# Substitutions in an antibody Fv against a Liquorilactobacillus HMA domain-containing protein

Target: MEQEKVVISGMKCSGCVDKVQNSFQKLAGVSDVKVSLADKQAVFNGHASLAELNTALAGTHYHAEKIID

Starting Fv, with heavy chain (HC) and light chain (LC) each numbered sequentially: VH: QVQLQQSGAELMKPGASVKISCKATGYTFTKYDIEWVKQRPGHGLEWIGEITPRYDLTHYNEKFKGKATFTADKSSNTAYMQLSSLTSEDSAVYYCARFMQGEDDSGQYWGQGTSVTVSS VL: DIKMTQSPSSMYASLGERVTITCKASQDVYGFVNWFQQKPGKSPKTLIYRASNLEDGVPSRFSGSGSGQDYSLTISSLEYEDMGIYYCLQYFDAYVTFGSGTKLEIK

Every structure and outcome here comes from computation, not from experiment.

## LC F92S/Y95S

Here's what LC F92S/Y95S does to this binder: it lowers predicted affinity. In CDR-L3, Phe92 rests against the target's Gly15 and forms a backbone hydrogen bond to its Tyr62, while LC Tyr95 leans on target His61. Neither serine keeps a steady contact, probably because both are too short. The starting design stays.

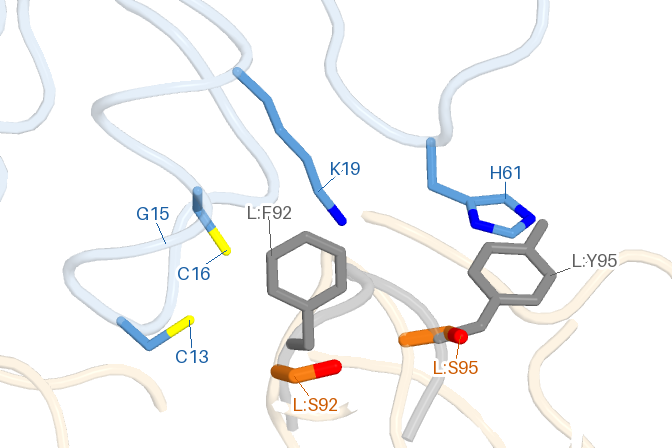
LC F92S/Y95S near target Gly15 and His61, with old side chains gray, new ones orange and target residues blue. Dashes in these pictures mark polar contacts in a single prediction; the text counts only contacts that most of the models share.

## HC Y55S

So, the HC Y55S variant versus the starting design: it is predicted to bind far more weakly. Tyr55 in CDR-H2 lies against target Val7 and Lys40 and hydrogen-bonds to Gln41 and the Asp39 backbone. With serine, the complex cannot be placed reliably. A hydroxyl without the ring apparently cannot do this job.

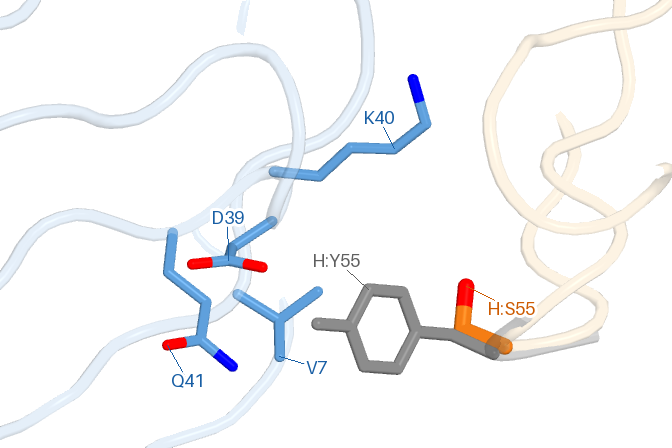
HC Y55S laid onto the earlier pose, beside target Val7, Asp39, Lys40 and Gln41.

## HC H59R/F99L and LC D93H

The way I see it, HC H59R/F99L with LC D93H is a predicted gain for binding. HC residue 59 leaves the target's His61 and, as arginine, reaches its Ser9 and Gly10, despite the like charge of Lys12 nearby. HC residue 99 has no steady contact in either form. LC residue 93 gives up its hydrogen bond to target His61 and only grazes Tyr62. This variant cannot apportion the credit, and all three substitutions carry forward.

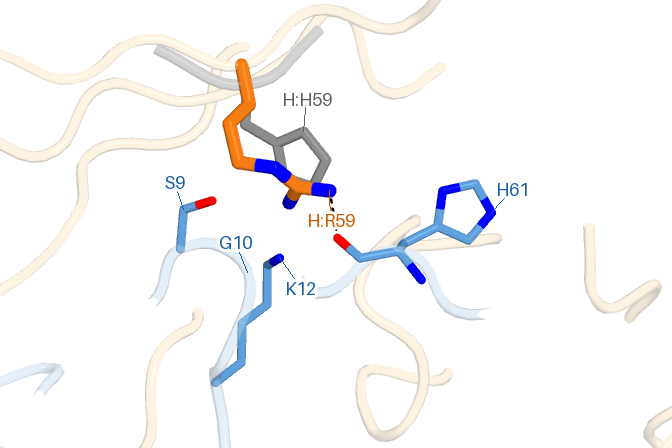
HC H59R among target Ser9, Gly10, Lys12 and His61.

## HC Y55K

The binder with HC Y55K should bind far less avidly than the best design so far. No dependable pose emerges. Lysine has length but no flat ring to lay against target Val7 and Lys40, and its charge may be unwelcome beside the latter. Tyr55 stays.

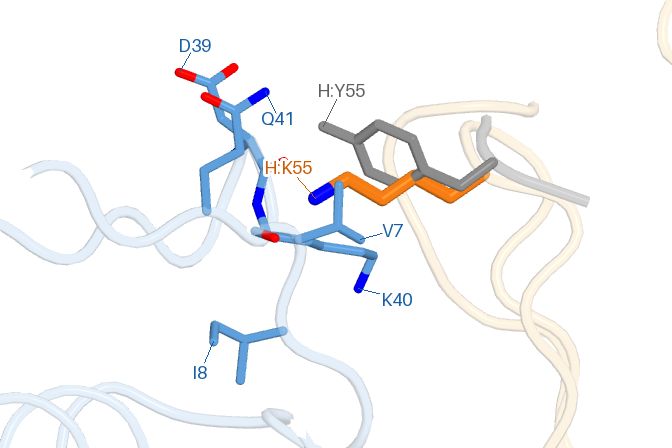
HC Y55K laid onto the earlier pose, near target Val7, Lys40 and Gln41.

## HC K31D/M100P/Q101T

On this prediction, HC K31D/M100P/Q101T would make binding much weaker. Lys31 only brushes the target, but CDR-H3 is closely engaged: Met100 nestles against target Lys12, Leu37 and Lys40, and Gln101 touches Cys13 and hydrogen-bonds to the Lys12 and Ser14 backbones. The variant's placement is uncertain. Proline could distort the loop, though no single substitution can be blamed.

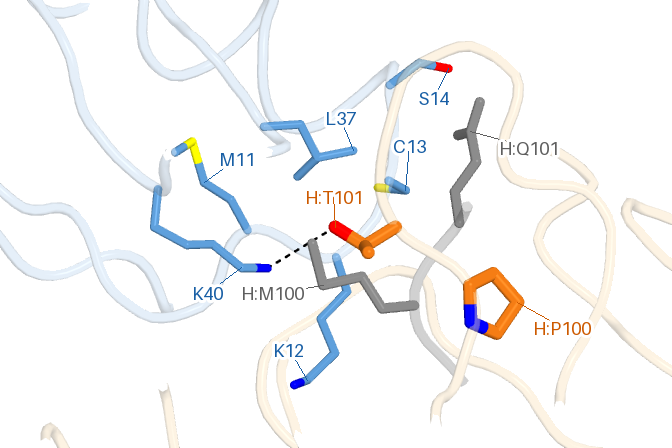
HC M100P/Q101T near target Lys12, Cys13, Ser14, Leu37 and Lys40.

## HC Q101E

Consequence of HC Q101E: strengthened binding in the model. Glutamate keeps glutamine's contacts with target Lys12, Cys13 and Ser14, while LC Phe92 loses touch with target Lys19. The contacts don't explain the gain, although a negative charge may suit this lysine-rich surface. Glu101 carries forward.

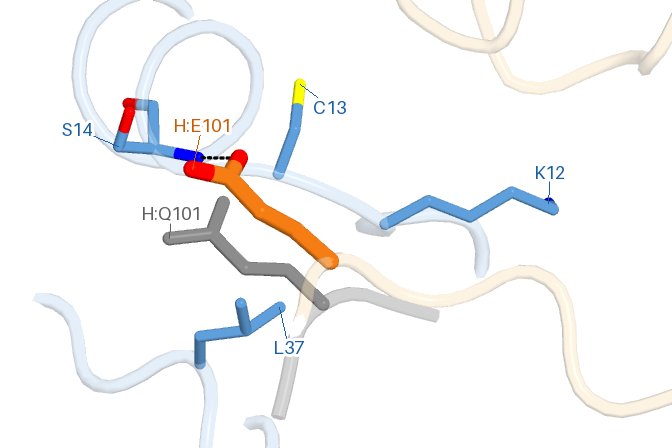
HC Q101E beside target Lys12, Cys13 and Ser14.

## HC E35D and LC F92V

Here's what HC E35D with LC F92V does: it leaves predicted affinity about unchanged. HC Asp35 forms a salt bridge with target Lys12, which glutamate hardly reached. LC Val92 retains the target's Gly15 and Tyr62 contacts and adds Cys13. Meanwhile, HC Arg59 loses a hydrogen bond to the target His61 backbone, and LC Tyr91 slips off Lys12. Gains and losses may cancel, and neither substitution is kept.

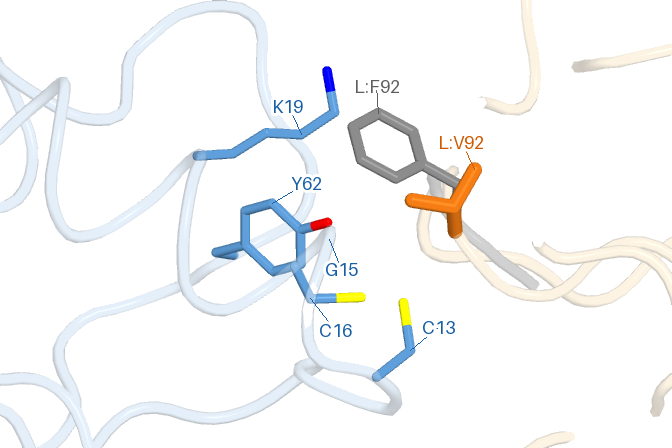
LC F92V near target Cys13, Gly15 and Tyr62.

## HC Y55T and LC F32Q/Y91G

So, HC Y55T with LC F32Q/Y91G versus the best design so far: the variant is expected to bind far more weakly. Along with HC Tyr55, it strips out LC Phe32 and Tyr91, whose rings cover target Lys12, Cys13 and Gly15. No trustworthy pose results. Losing Tyr55 could suffice, so this says little about either LC position.

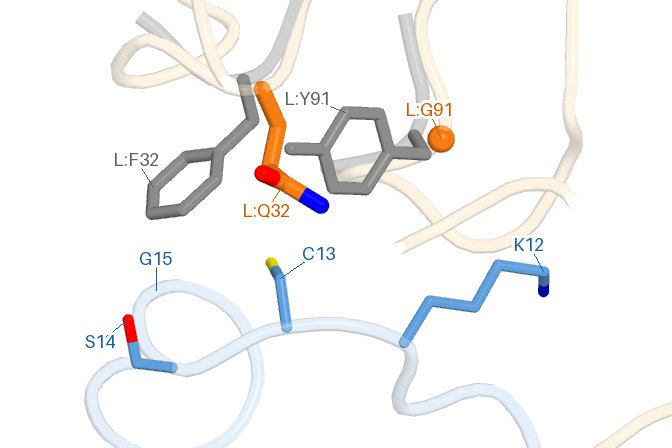
LC F32Q/Y91G laid onto the earlier pose, near target Lys12, Cys13 and Gly15.

## LC Y91W

The way I see it, LC Y91W is a large predicted loss for binding. Tryptophan meets target Lys12 and Cys13 just as tyrosine does. Elsewhere, LC Ala94 loses target Tyr62, while HC Glu35 gains a salt bridge to Lys12 and LC His93 settles against His61. These shifts don't clearly explain the drop, but the larger ring may crowd the interface.

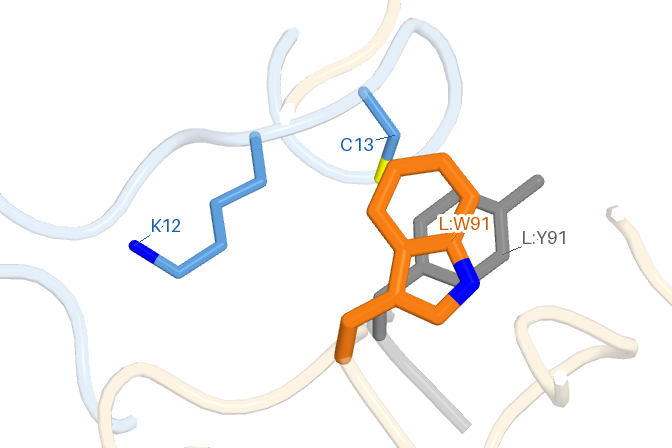
LC Y91W against target Lys12 and Cys13.

## HC R59H

The binder with HC R59H should bind less avidly than the best design so far. Arginine touches target Ser9 and hydrogen-bonds to the His61 backbone, whereas histidine now holds no steady contact. This lone reversion supports keeping Arg59, whose reach seems to outweigh any repulsion from target Lys12.

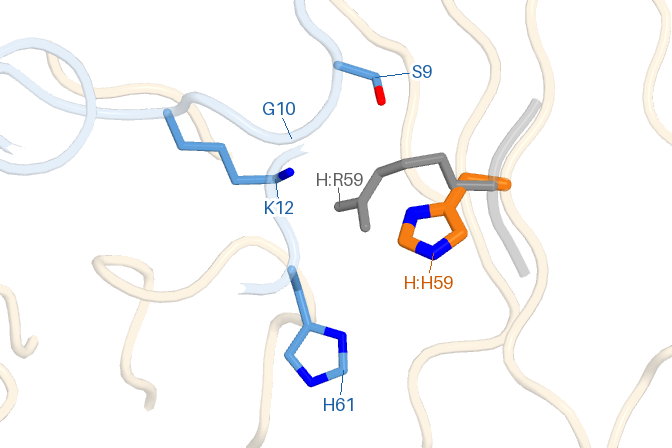
HC R59H near target Ser9, Lys12 and His61.

## LC A94S

On this prediction, LC A94S would make binding essentially no different. Like alanine, serine tucks against target Gly10, His61 and Tyr62 and makes a backbone hydrogen bond to Lys12. It adds a bond to the His61 backbone, and HC Glu35 pairs with Lys12, but HC Arg59 and LC Tyr95 both lose His61. The exchange looks even, and Ala94 stays.

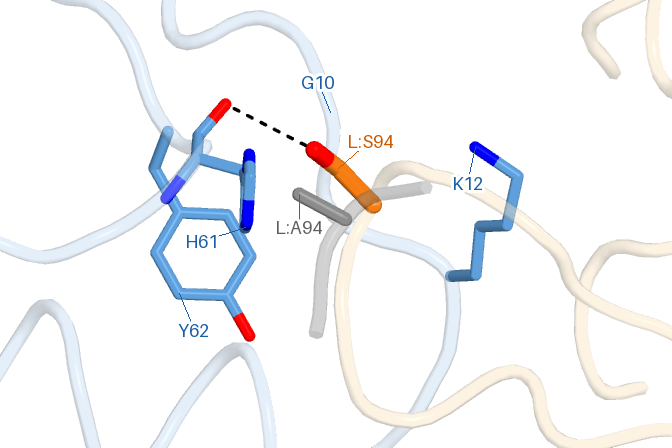
LC A94S among target Gly10, Lys12, His61 and Tyr62.

## HC K31D/L99F and LC E55K

Consequence of HC K31D/L99F with LC E55K: weakened binding, as modelled. HC residue 31 keeps its backbone hydrogen bond to target Lys40, HC residue 99 still just skims Lys12, and LC residue 55 has no steady contact. However, HC Asp33 loses its salt bridge to target Lys40. That may be the cost, though which substitution causes it is unclear.

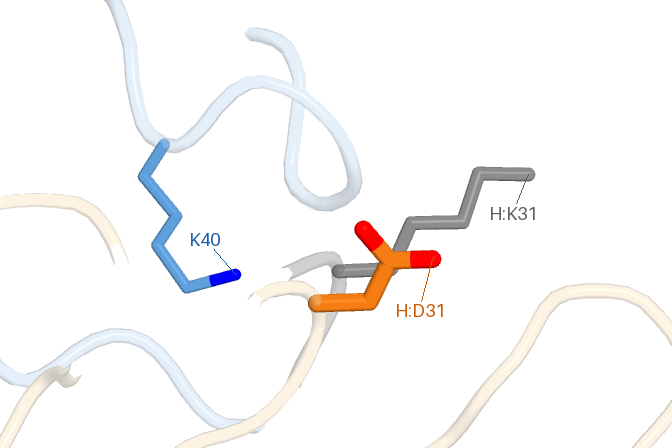
HC K31D beside target Lys40.

## HC R54E/L99N

Here's what HC R54E/L99N does: it sharply lowers predicted affinity and leaves the pose unresolved. Arg54 forms a salt bridge with target Asp39, so glutamate would turn attraction into repulsion. That is a plausible cause, but replacing the lightly engaged Leu99 with polar asparagine may contribute too.

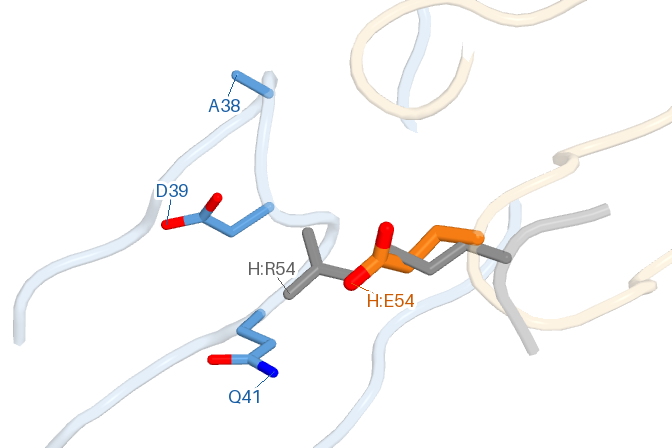
HC R54E near target Ala38, Asp39 and Gln41.

## HC T52S/L57F

So, HC T52S/L57F versus the best design so far: the variant is computed to bind far more weakly. Without threonine's methyl group, residue 52 scarcely reaches target Lys40. Phe57 extends leucine's contact with target Glu65 to Val7 and Lys66, while LC Ala94 loses Tyr62. Either the looser fit or the added bulk could be responsible.

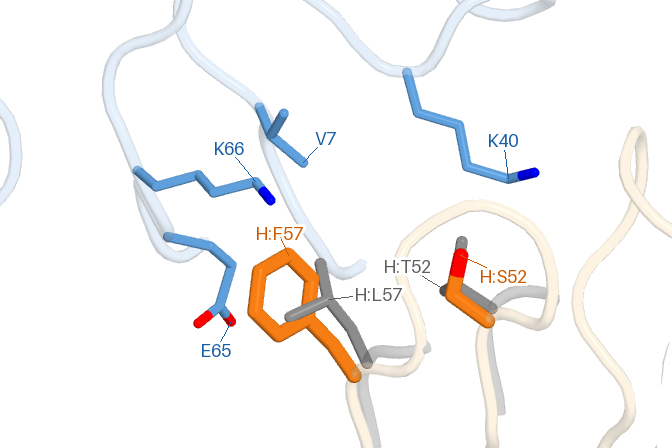
HC T52S/L57F near target Val7, Lys40, Glu65 and Lys66.

## LC H93K

The way I see it, LC H93K is a large loss for modelled binding. Both residues merely graze target His61, and HC Glu35 even gains a salt bridge to Lys12, so the contacts offer no explanation. Extra positive charge may be poorly tolerated here. His93 stays.

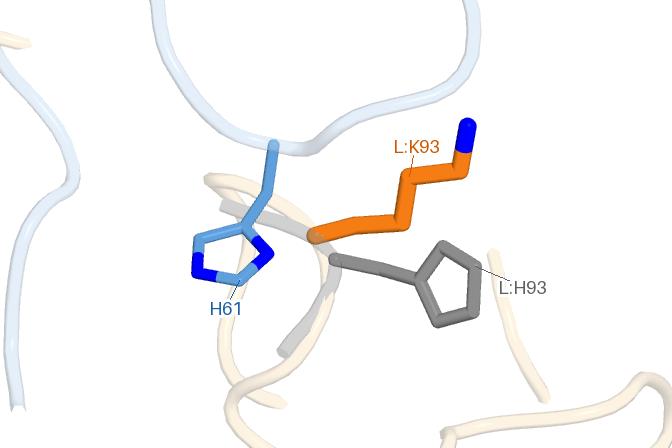
LC H93K near target His61, with the old binder laid onto the new pose.

## HC L99F/E101G

The binder with HC L99F/E101G should bind less avidly than the best design so far. Residue 99 remains marginal, while Gly101 gives up glutamate's hold on target Lys12, Cys13 and Ser14. HC Asp105 steps in at Cys13 and Ser14, apparently without making up the difference. Glycine's flexibility may hurt, but L99F also appeared in an earlier unfavorable variant and could share the blame.

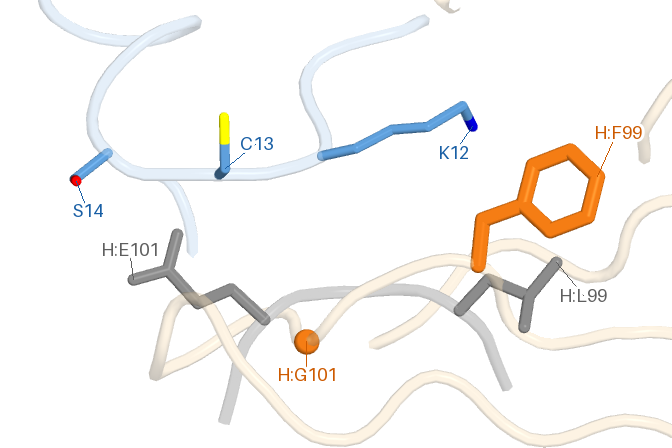
HC L99F/E101G near target Lys12, Cys13 and Ser14.

## LC F32Y/F92M

On this prediction, LC F32Y/F92M would make binding stronger. Tyr32 in CDR-L1 keeps the ring against target Cys13 and Gly15 and adds hydrogen bonds to Ser14 and the Gly15 backbone. Flexible Met92 preserves the target's Gly15 and Tyr62 contacts and extends along its helix to Cys16 and Lys19. Either or both may supply the gain, and both carry forward.

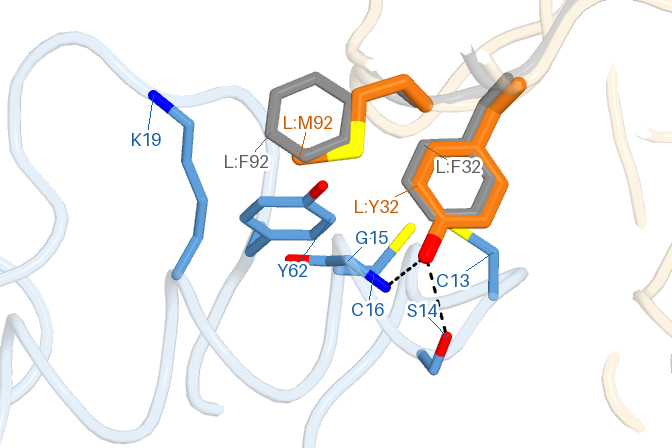
LC F32Y/F92M along target Cys13, Ser14, Gly15, Cys16, Lys19 and Tyr62.

## The final design

The best design overall combines HC H59R/F99L/Q101E with LC F32Y/F92M/D93H. It has a confidently modelled interface and is predicted to bind far better than the start.

Final sequence: VH: QVQLQQSGAELMKPGASVKISCKATGYTFTKYDIEWVKQRPGHGLEWIGEITPRYDLTRYNEKFKGKATFTADKSSNTAYMQLSSLTSEDSAVYYCARLMEGEDDSGQYWGQGTSVTVSS VL: DIKMTQSPSSMYASLGERVTITCKASQDVYGYVNWFQQKPGKSPKTLIYRASNLEDGVPSRFSGSGSGQDYSLTISSLEYEDMGIYYCLQYMHAYVTFGSGTKLEIK

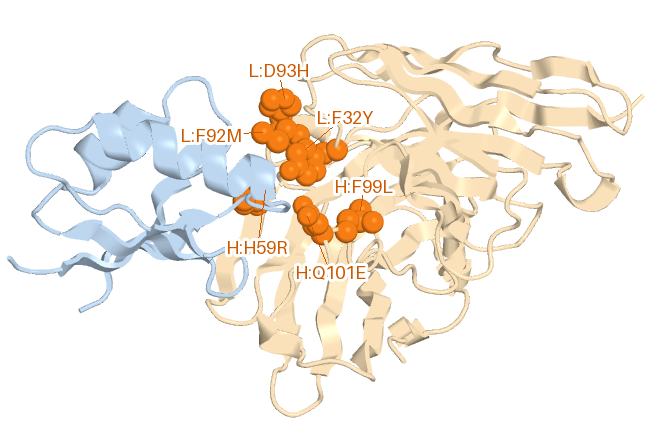
The final complex, with the target pale blue, the binder pale orange and side chains that differ from the start as orange spheres.

## What this target wants

Around the target's Val7 and Asp39 to Gln41, the predictions favor tyrosine at HC 55, supported by Arg54 opposite Asp39 and by Thr52 and Leu57. They favor acidic partners for the target's lysines, with HC Asp33 at Lys40 and HC Glu35 and Glu50 at Lys12, and hydrophobic HC Met100 touching both. Long-reaching arginine suits HC 59, and glutamate suits HC 101.

Along the target's Lys12 to Lys19 stretch, they favor tyrosines at LC 32 and 91 and a nonpolar side chain such as methionine at LC 92. A small residue, alanine or serine, fits LC 94 beside target His61 and Tyr62.

They argue against replacing HC Tyr55 with serine or lysine, enlarging LC Tyr91 to tryptophan, or putting lysine at LC 93. With less certainty, since these came in combinations, they discourage reversing the charge at HC 54, putting proline or glycine at HC 100 or 101 respectively, and trimming LC 92 and 95 to serine. An added contact is no guarantee either: a new salt bridge to target Lys12 also appears in variants with much weaker predicted binding.